User: An aspartate gripped by both antibody chains marks this largely helical site on an MmcQ/YjbR family DNA-binding protein. The binder is an Fv, numbered sequentially along each chain.

Target: MKKEEIFEYVQKQYGTIPEYLWSKLPDSAVLRHKNGKWYAVIMTVEKSKLGLEGNDLVDIMDVKCDPEMTSMIIQTYGFLPGYHMNKRHWITILLDGSFSEAKILDFLDMSYDLIDGAGRKEENVSGLQ

Starting Fv: VH: QVQLQESGPGLVKPSETLSLTCTVSGFSVGHVALHWVRQAPGKGLEWLGVILPVGNTYYNTPFTSRLTISVDTSKNQFSLKLSSVTAADTAVYYCARGNSSKGAHWGQGTLVTVSS VL: EIVLTQSPDFQSVTPKEKVTITCRASQSVRVYLHWYQQKPDQSPKLLIKHAESLLSGIPSRFSGSGSGTDFTLTINSLEAEDAATYYCQQRYSSQDTFGQGTKLEIK

A model of the two together, with the target as the first chain:
Amino acid sequence: MKKEEIFEYVQKQYGTIPEYLWSKLPDSAVLRHKNGKWYAVIMTVEKSKLGLEGNDLVDIMDVKCDPEMTSMIIQTYGFLPGYHMNKRHWITILLDGSFSEAKILDFLDMSYDLIDGAGRKEENVSGLQ
Amino acid sequence: QVQLQESGPGLVKPSETLSLTCTVSGFSVGHVALHWVRQAPGKGLEWLGVILPVGNTYYNTPFTSRLTISVDTSKNQFSLKLSSVTAADTAVYYCARGNSSKGAHWGQGTLVTVSS
Amino acid sequence: EIVLTQSPDFQSVTPKEKVTITCRASQSVRVYLHWYQQKPDQSPKLLIKHAESLLSGIPSRFSGSGSGTDFTLTINSLEAEDAATYYCQQRYSSQDTFGQGTKLEIK
Repeated sequence: MKKEEIFEYVQKQYGTIPEYLWSKLPDSAVLRHKNGKWYAVIMTVEKSKLGLEGNDLVDIMDVKCDPEMTSMIIQTYGFLPGYHMNKRHWITILLDGSFSEAKILDFLDMSYDLIDGAGRKEENVSGLQ
Repeated sequence: QVQLQESGPGLVKPSETLSLTCTVSGFSVGHVALHWVRQAPGKGLEWLGVILPVGNTYYNTPFTSRLTISVDTSKNQFSLKLSSVTAADTAVYYCARGNSSKGAHWGQGTLVTVSS
Repeated sequence: EIVLTQSPDFQSVTPKEKVTITCRASQSVRVYLHWYQQKPDQSPKLLIKHAESLLSGIPSRFSGSGSGTDFTLTINSLEAEDAATYYCQQRYSSQDTFGQGTKLEIK
């Protein structure tokens, strides 16, 4: 699934417009809930910076995940600890074709729902300034 | 938990305006897509329209001149107004939140009868 | 408008049989196709989102497949409680549409 298709989905589904918050990372987009919390970050990174073989660029999507699931899911191919994010609450998903479009949307919806919960306290997000 | 509940008159006279309110709990109306769907007795589901978090609305084409969907964030409600009703507008009306990882959330539905 | 055509309109089935319901879109909806179950006098219940993603609490005998224009809902071992009307819905375009429905009855 291409990052442009993700942007189309979240605009239709959630009314999200991507935000580019870092001048040194002009391709890094933040997807923000209307409550002000981030639910995804889309980046283009070198595979070597992710601990992967090669120096090719790959698109990634950081999403929030339940901490109990985070430790278990990162043992599966295509998932990594949250890149530039709190690794207890965030996972990194490769947008390299390893996952079906349906599964990418599922993780995106999951992340959005985690921060949209009624009365829940905001979790701290550590990441790119 | 997420809940949606339709309310409004069960009987509306022809040519008048059908007005329904959906009261929600467990989420904020301004944060997700919100839909109205109806089902005439013995018939299938008919999508009426949606209001998006940014306030944009999209209506099913036959209803564009008669349908208004709006939100009241202070009351955590959204509403439907359908003008110039006829007997063909008799249906069960559902409010619904857009799909999520935890499922879709629909109200129980309310029957609205259009009759003299 | 994207038209969704379901097949069959009606099927009488025996418990434990495999049931297949199809939904064909008049143009590609990619994976933005959802399946609902509706029992008499109840609101619709989402079974599957994005063509293949089974919702939590839905029995594993339900599955979905497809992309683009051709989609399938499968019930691998029908139970009596699965007697209902099933609808597909697309949410790809700015206007949602539903299929006409498929009614399953127990023999």

How are its mutants judged?

Model: Structures and binding effects alike are computed predictions, not measurements. Each mutant is compared with the parent, the best design so far.

User: VH Asn99 hydrogen-bonds through its backbone to target Gln13. Would N99D lose grip?

Model: Yes, its predicted grip loosens. No reliable pose emerges, but added negative charge may suit this acidic site poorly.

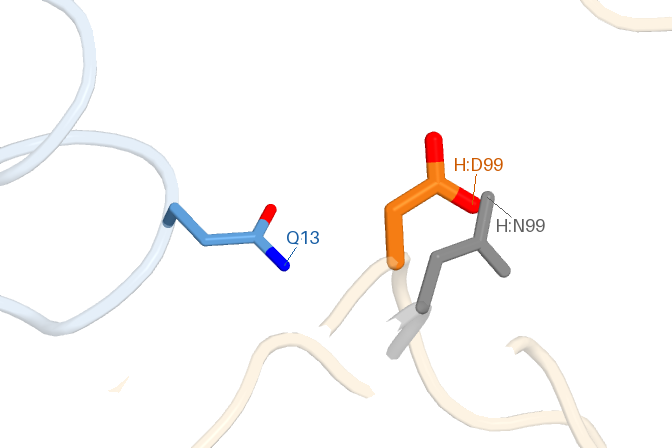
VH N99D beside target Gln13, with the old side chain gray, the new one orange and the target blue. Throughout, dashed lines are the polar contacts of just the one model drawn; the text follows the consensus of the predictions, so the two can differ.

User: VL Ser93 grazes target Lys12. Does S93R strengthen, weaken or preserve binding?

Model: Weakens it, by this estimate. Arginine's placement is uncertain, though repulsion from that lysine is plausible.

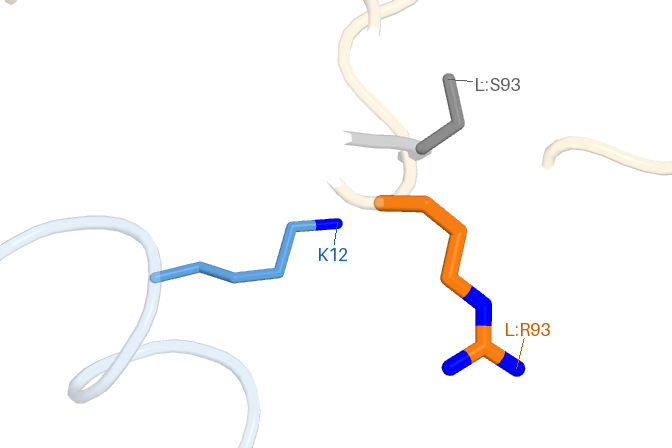
VL S93R overlaid on the parent's pose, near target Lys12.

User: VH Lys102 brushes target Asp113, and VL Lys49, a framework residue, forms salt bridges with target Asp106 and Asp109. VH K102R/VL K49H: keep or toss?

Model: Toss; predicted binding worsens. The complex is poorly defined, and this pair cannot show which mutation is responsible.

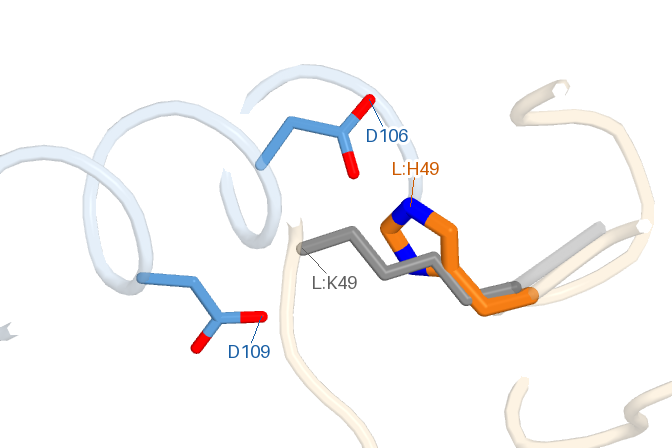
VL K49H with target Asp106 and Asp109.

User: Is VL K49D, replacing that same bridging lysine, an improvement?

Model: No, a predicted regression. There is no dependable pose, but an acid facing the target's aspartates probably turns attraction into repulsion.

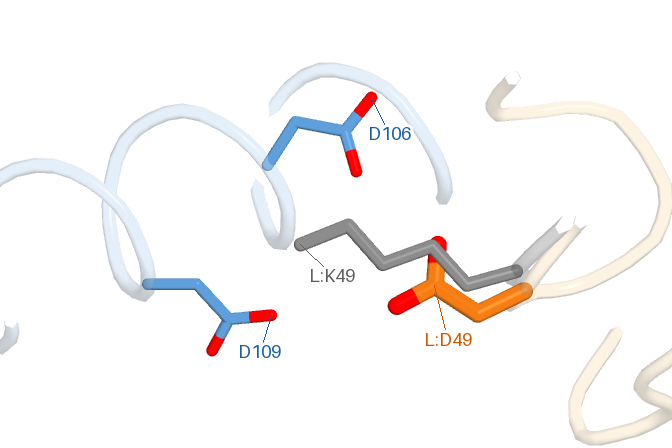
VL K49D overlaid on the parent's pose, with target Asp106 and Asp109.

User: VH Ser100 in CDR-H3 hardly reaches target Asp113. Would skipping S100P mean missing a better binder?

Model: No, predicted binding declines. The contacts don't explain it and the mutant's pose is uncertain; proline may distort the loop.

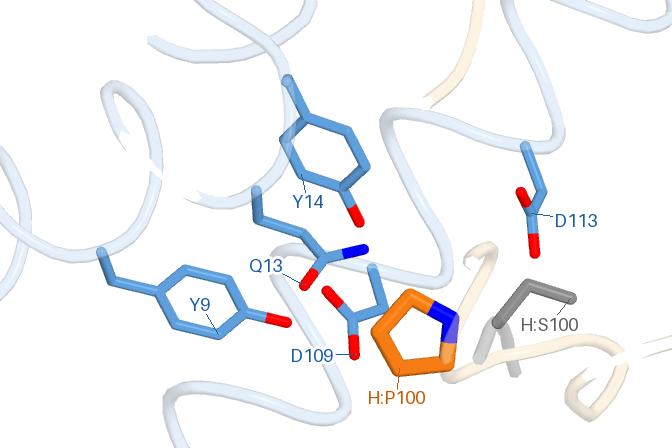
VH S100P among target Tyr9, Gln13, Tyr14, Asp109 and Asp113.

User: How does VL K49H fare alone, replacing the lysine paired with target Asp106 and Asp109?

Model: It is predicted to fare worse, with no settled pose. Histidine is shorter and mostly neutral, so, like aspartate, it presumably cannot supply the positive charge those acids favor.

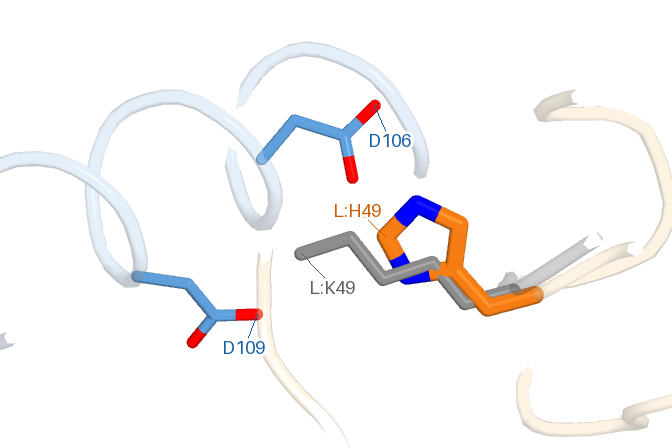
VL K49H beside target Asp106 and Asp109.

User: VH Leu52 in CDR-H2 only skims target Lys12. Would L52W loosen the grip?

Model: No, the modelled grip tightens, and this becomes the parent. Tryptophan packs against that lysine, its broad ring probably covering the hydrocarbon stem better. The gain comes although VH Arg97 loses its salt bridge to target Asp116.

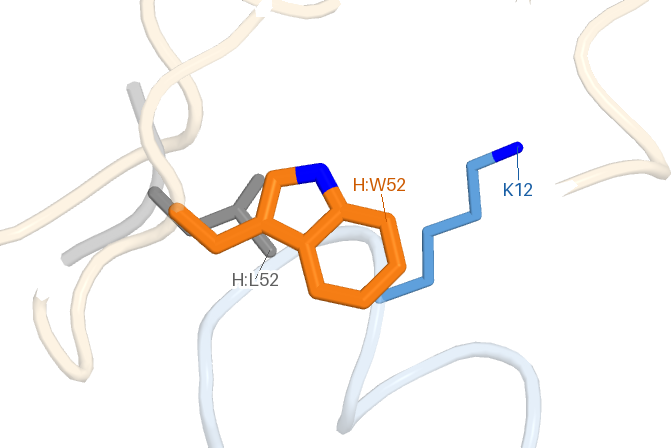
VH L52W beside target Lys12.

User: VL Arg30 in CDR-L1 lies against target Glu5 and forms salt bridges with it and Glu101. What is your estimate for R30N?

Model: Predicted binding weakens sharply. No convincing pose remains, likely because short, neutral asparagine cannot bridge those glutamates.

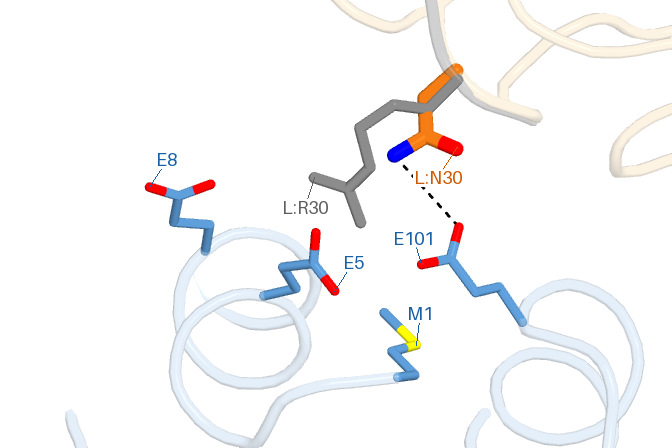
VL R30N with target Met1, Glu5, Glu8 and Glu101.

User: VH Asn99 bonds to target Gln13, while VH Ser101 rests on target Asp109 and hydrogen-bonds to Asp113 through backbone and side chain. N99D/S101A: keep or toss?

Model: Toss; computed binding worsens and the pose is unreliable. N99D already hurts the starting design, but the pair doesn't reveal alanine's share.

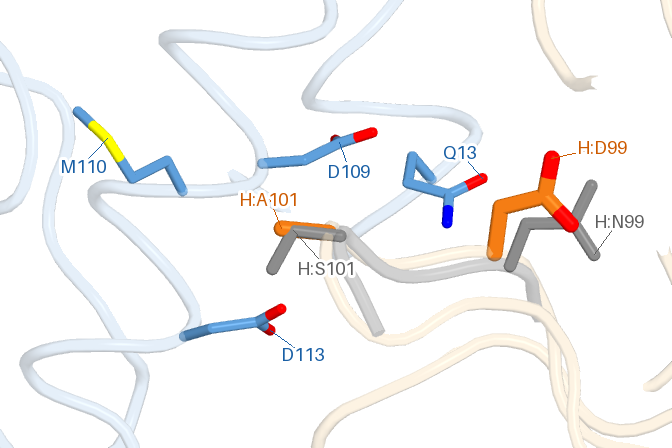
VH N99D/S101A with target Gln13, Asp109, Met110 and Asp113.

User: Is VH S101A alone, at that serine bonded to target Asp113, an improvement?

Model: No, the prediction is a regression. Alanine keeps the backbone bond and packs against target Asp109 and Met110, while VH Lys102 gains packing and a backbone bond to Asp113. Apparently these don't repay the lost hydroxyl bond.

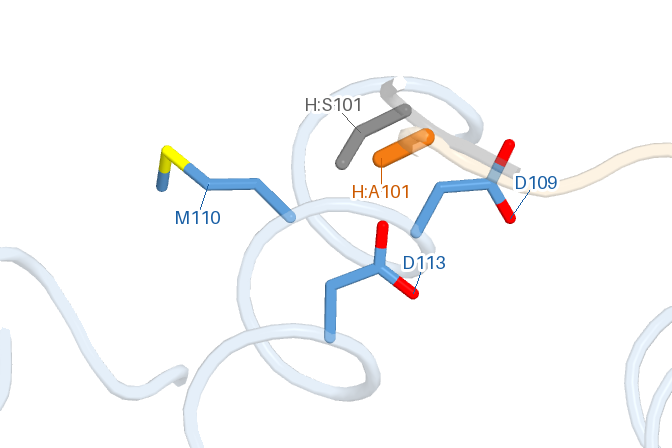
VH S101A with target Asp109, Met110 and Asp113.

User: VL Glu52 in CDR-L2 hydrogen-bonds to target Ser100 and sits against Ala102. If I drop E52M, do I miss a better binder?

Model: No, binding is expected to decline. Methionine keeps the packing but loses the hydrogen bond, suggesting that the polar tip matters.

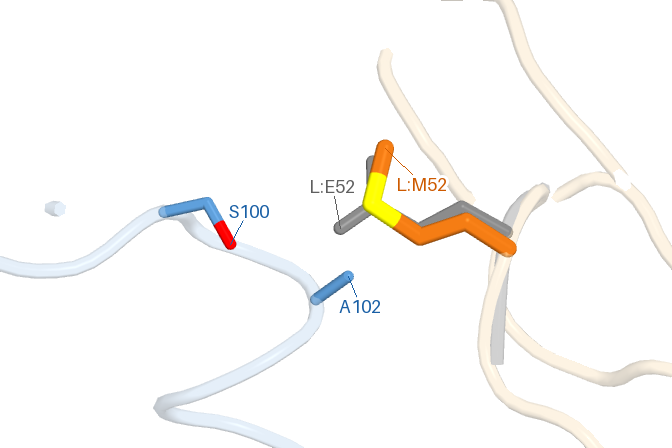
VL E52M with target Ser100 and Ala102.

User: VH Pro53 in CDR-H2 nestles against target Tyr14 and Gly15. How does P53T fare?

Model: Far worse, in the prediction. Its contacts cannot be assigned reliably; proline's ring may both fit this surface and hold the loop in shape.

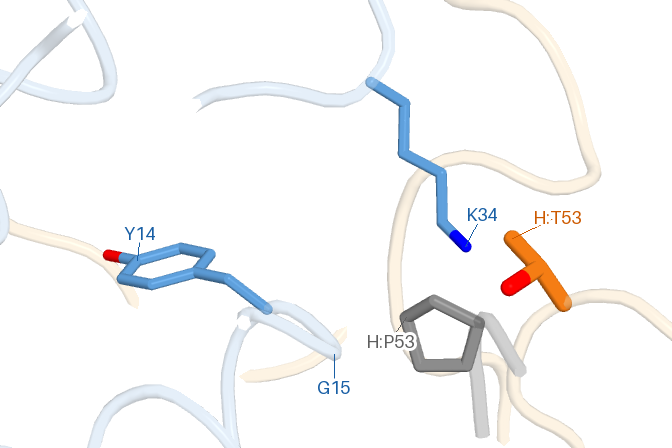
VH P53T overlaid on the parent's pose, with target Tyr14, Gly15 and Lys34.

User: VH Val32 in CDR-H1 makes glancing contact with target Gln13. Would V32Y lose grip?

Model: No, its predicted grip tightens, making it the parent. Tyrosine packs against target Tyr14, Tyr112 and Asp116 and hydrogen-bonds to Asp113, so it seems to fill space valine cannot reach.

Nearby, VH His31 gains a hydrogen bond to target Asp116, VH Ser100 bonds to target Asp113, and VH Trp52 meets target Gln13. VH Pro53 loses contact with target Gly15.

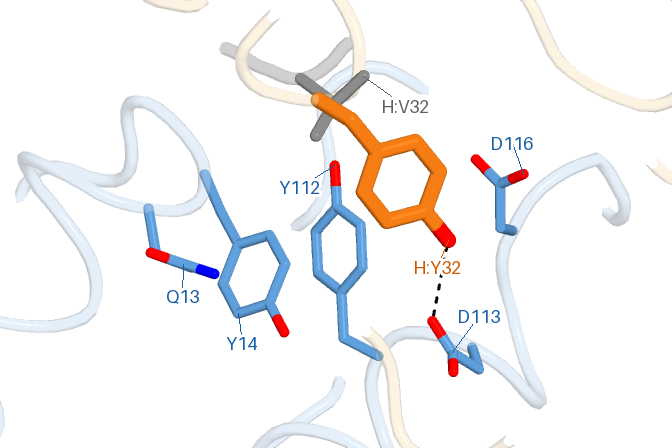
VH V32Y among target Gln13, Tyr14, Tyr112, Asp113 and Asp116.

User: VH Val54 touches target Gly15, and VL Tyr32 lies against target Tyr9 and Leu105. Does VH V54D/VL Y32L strengthen, weaken or preserve binding?

Model: Strengthens it, by this estimate, and both mutations carry forward. The aspartate has no lasting target contact, the leucine retains Tyr9, and VL His50 gains a hydrogen bond to that tyrosine. The smaller leucine might let the histidine settle, but neither mutation can be credited separately.

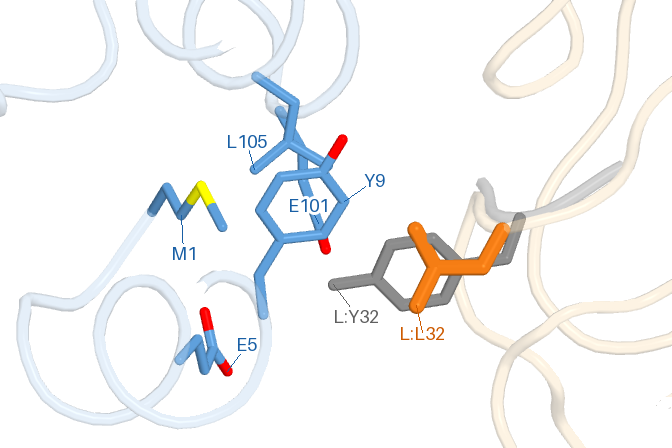
VL Y32L among target Met1, Glu5, Tyr9, Glu101 and Leu105.

User: VH Ser101 now rests on target Asp109 and Met110, still bonded to Asp113. S101T: keep or toss?

Model: Either; predicted binding is about the same, so the parent keeps serine. Threonine loses the Met110 contact but preserves the bonds to Asp113, consistent with the hydroxyl being what alanine lacks.

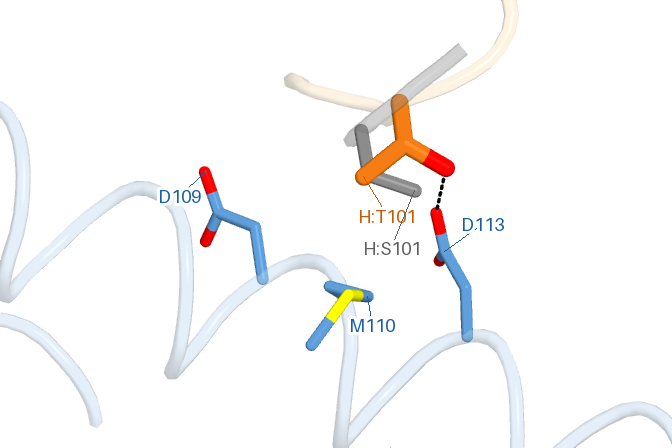
VH S101T with target Asp109, Met110 and Asp113.

User: VL Val31 in CDR-L1 contacts target Glu101. Is VH S101T/VL V31F, changing it along with that serine, an improvement?

Model: No, a large predicted regression. Threonine keeps serine's contacts, phenylalanine reaches target Met1, Glu101, Ala102 and Leu105, and VH His31 adds packing against target Asp116. Since S101T alone is neutral, V31F is the likely cause. The added contacts don't explain the loss, though the ring may crowd this spot.

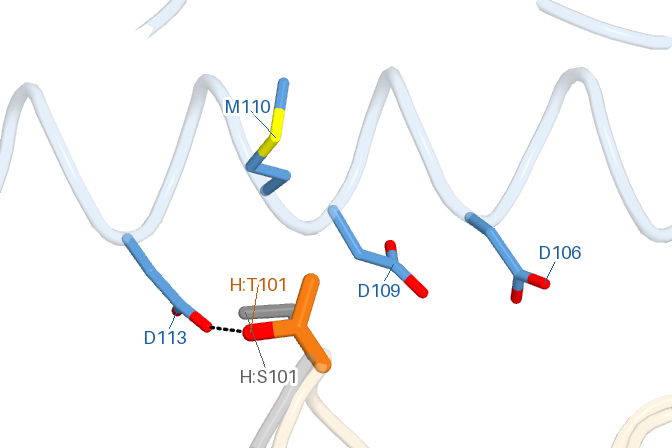
VH S101T with target Asp106, Asp109, Met110 and Asp113.

User: VH Ala33 in CDR-H1 scarcely meets target Gln13. Would leaving out A33Q mean missing a better binder?

Model: Yes, keep it; it is predicted to bind better and becomes the parent. Glutamine packs against target Gln13 and hydrogen-bonds to the backbone of Lys12. Its longer, polar reach apparently outweighs the loss of VH Asn99's backbone bond to Gln13.

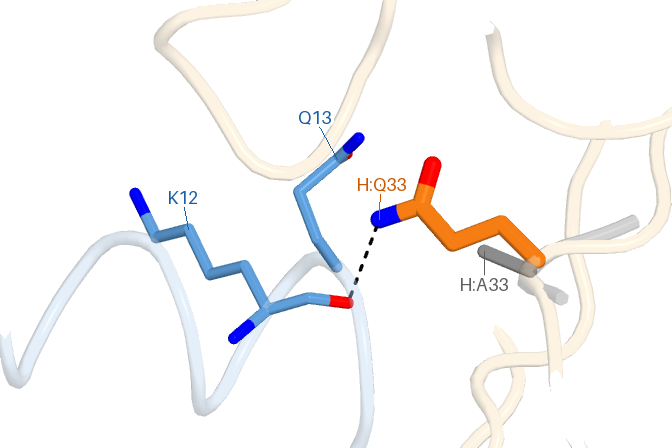
VH A33Q with target Lys12 and Gln13.

User: Which design is best overall?

Model: The one carrying VH V32Y/A33Q/L52W/V54D and VL Y32L. It is predicted to bind far better than the start, with a confidently modelled interface.

Final Fv: VH: QVQLQESGPGLVKPSETLSLTCTVSGFSVGHYQLHWVRQAPGKGLEWLGVIWPDGNTYYNTPFTSRLTISVDTSKNQFSLKLSSVTAADTAVYYCARGNSSKGAHWGQGTLVTVSS VL: EIVLTQSPDFQSVTPKEKVTITCRASQSVRVLLHWYQQKPDQSPKLLIKHAESLLSGIPSRFSGSGSGTDFTLTINSLEAEDAATYYCQQRYSSQDTFGQGTKLEIK

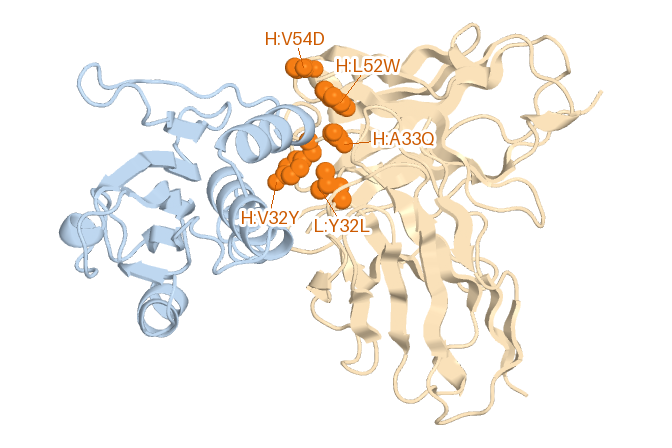
The final complex, with the target pale blue, the binder pale orange and side chains that differ from the start as orange spheres.

User: What does this target want from a binder?

Model: The predictions favor long, positive side chains facing its acids: VL Arg30 for target Glu5 and Glu101, and VL Lys49 for target Asp106 and Asp109. They also favor hydrogen-bonding groups, with serine or threonine at VH 101 for target Asp113, and glutamate at VL 52 for target Ser100.

Around target Lys12 to Tyr14, they reward larger residues where contact is sparse: aromatic VH Tyr32 and Trp52, and polar VH Gln33, alongside the rigid VH Pro53. VH His31 and VL His50 also carry the modelled interface, though no mutant tests them. VH Asp54 and VL Leu32 are supported only as a pair.

The predictions disfavor removing the VL salt bridges, stripping the polar groups from VH 101 or VL 52, and swapping VH Pro53 for threonine. They also argue against aspartate at VH 99, proline at VH 100, arginine at VL 93 and probably a bulky ring at VL 31, even though it touches more of the target.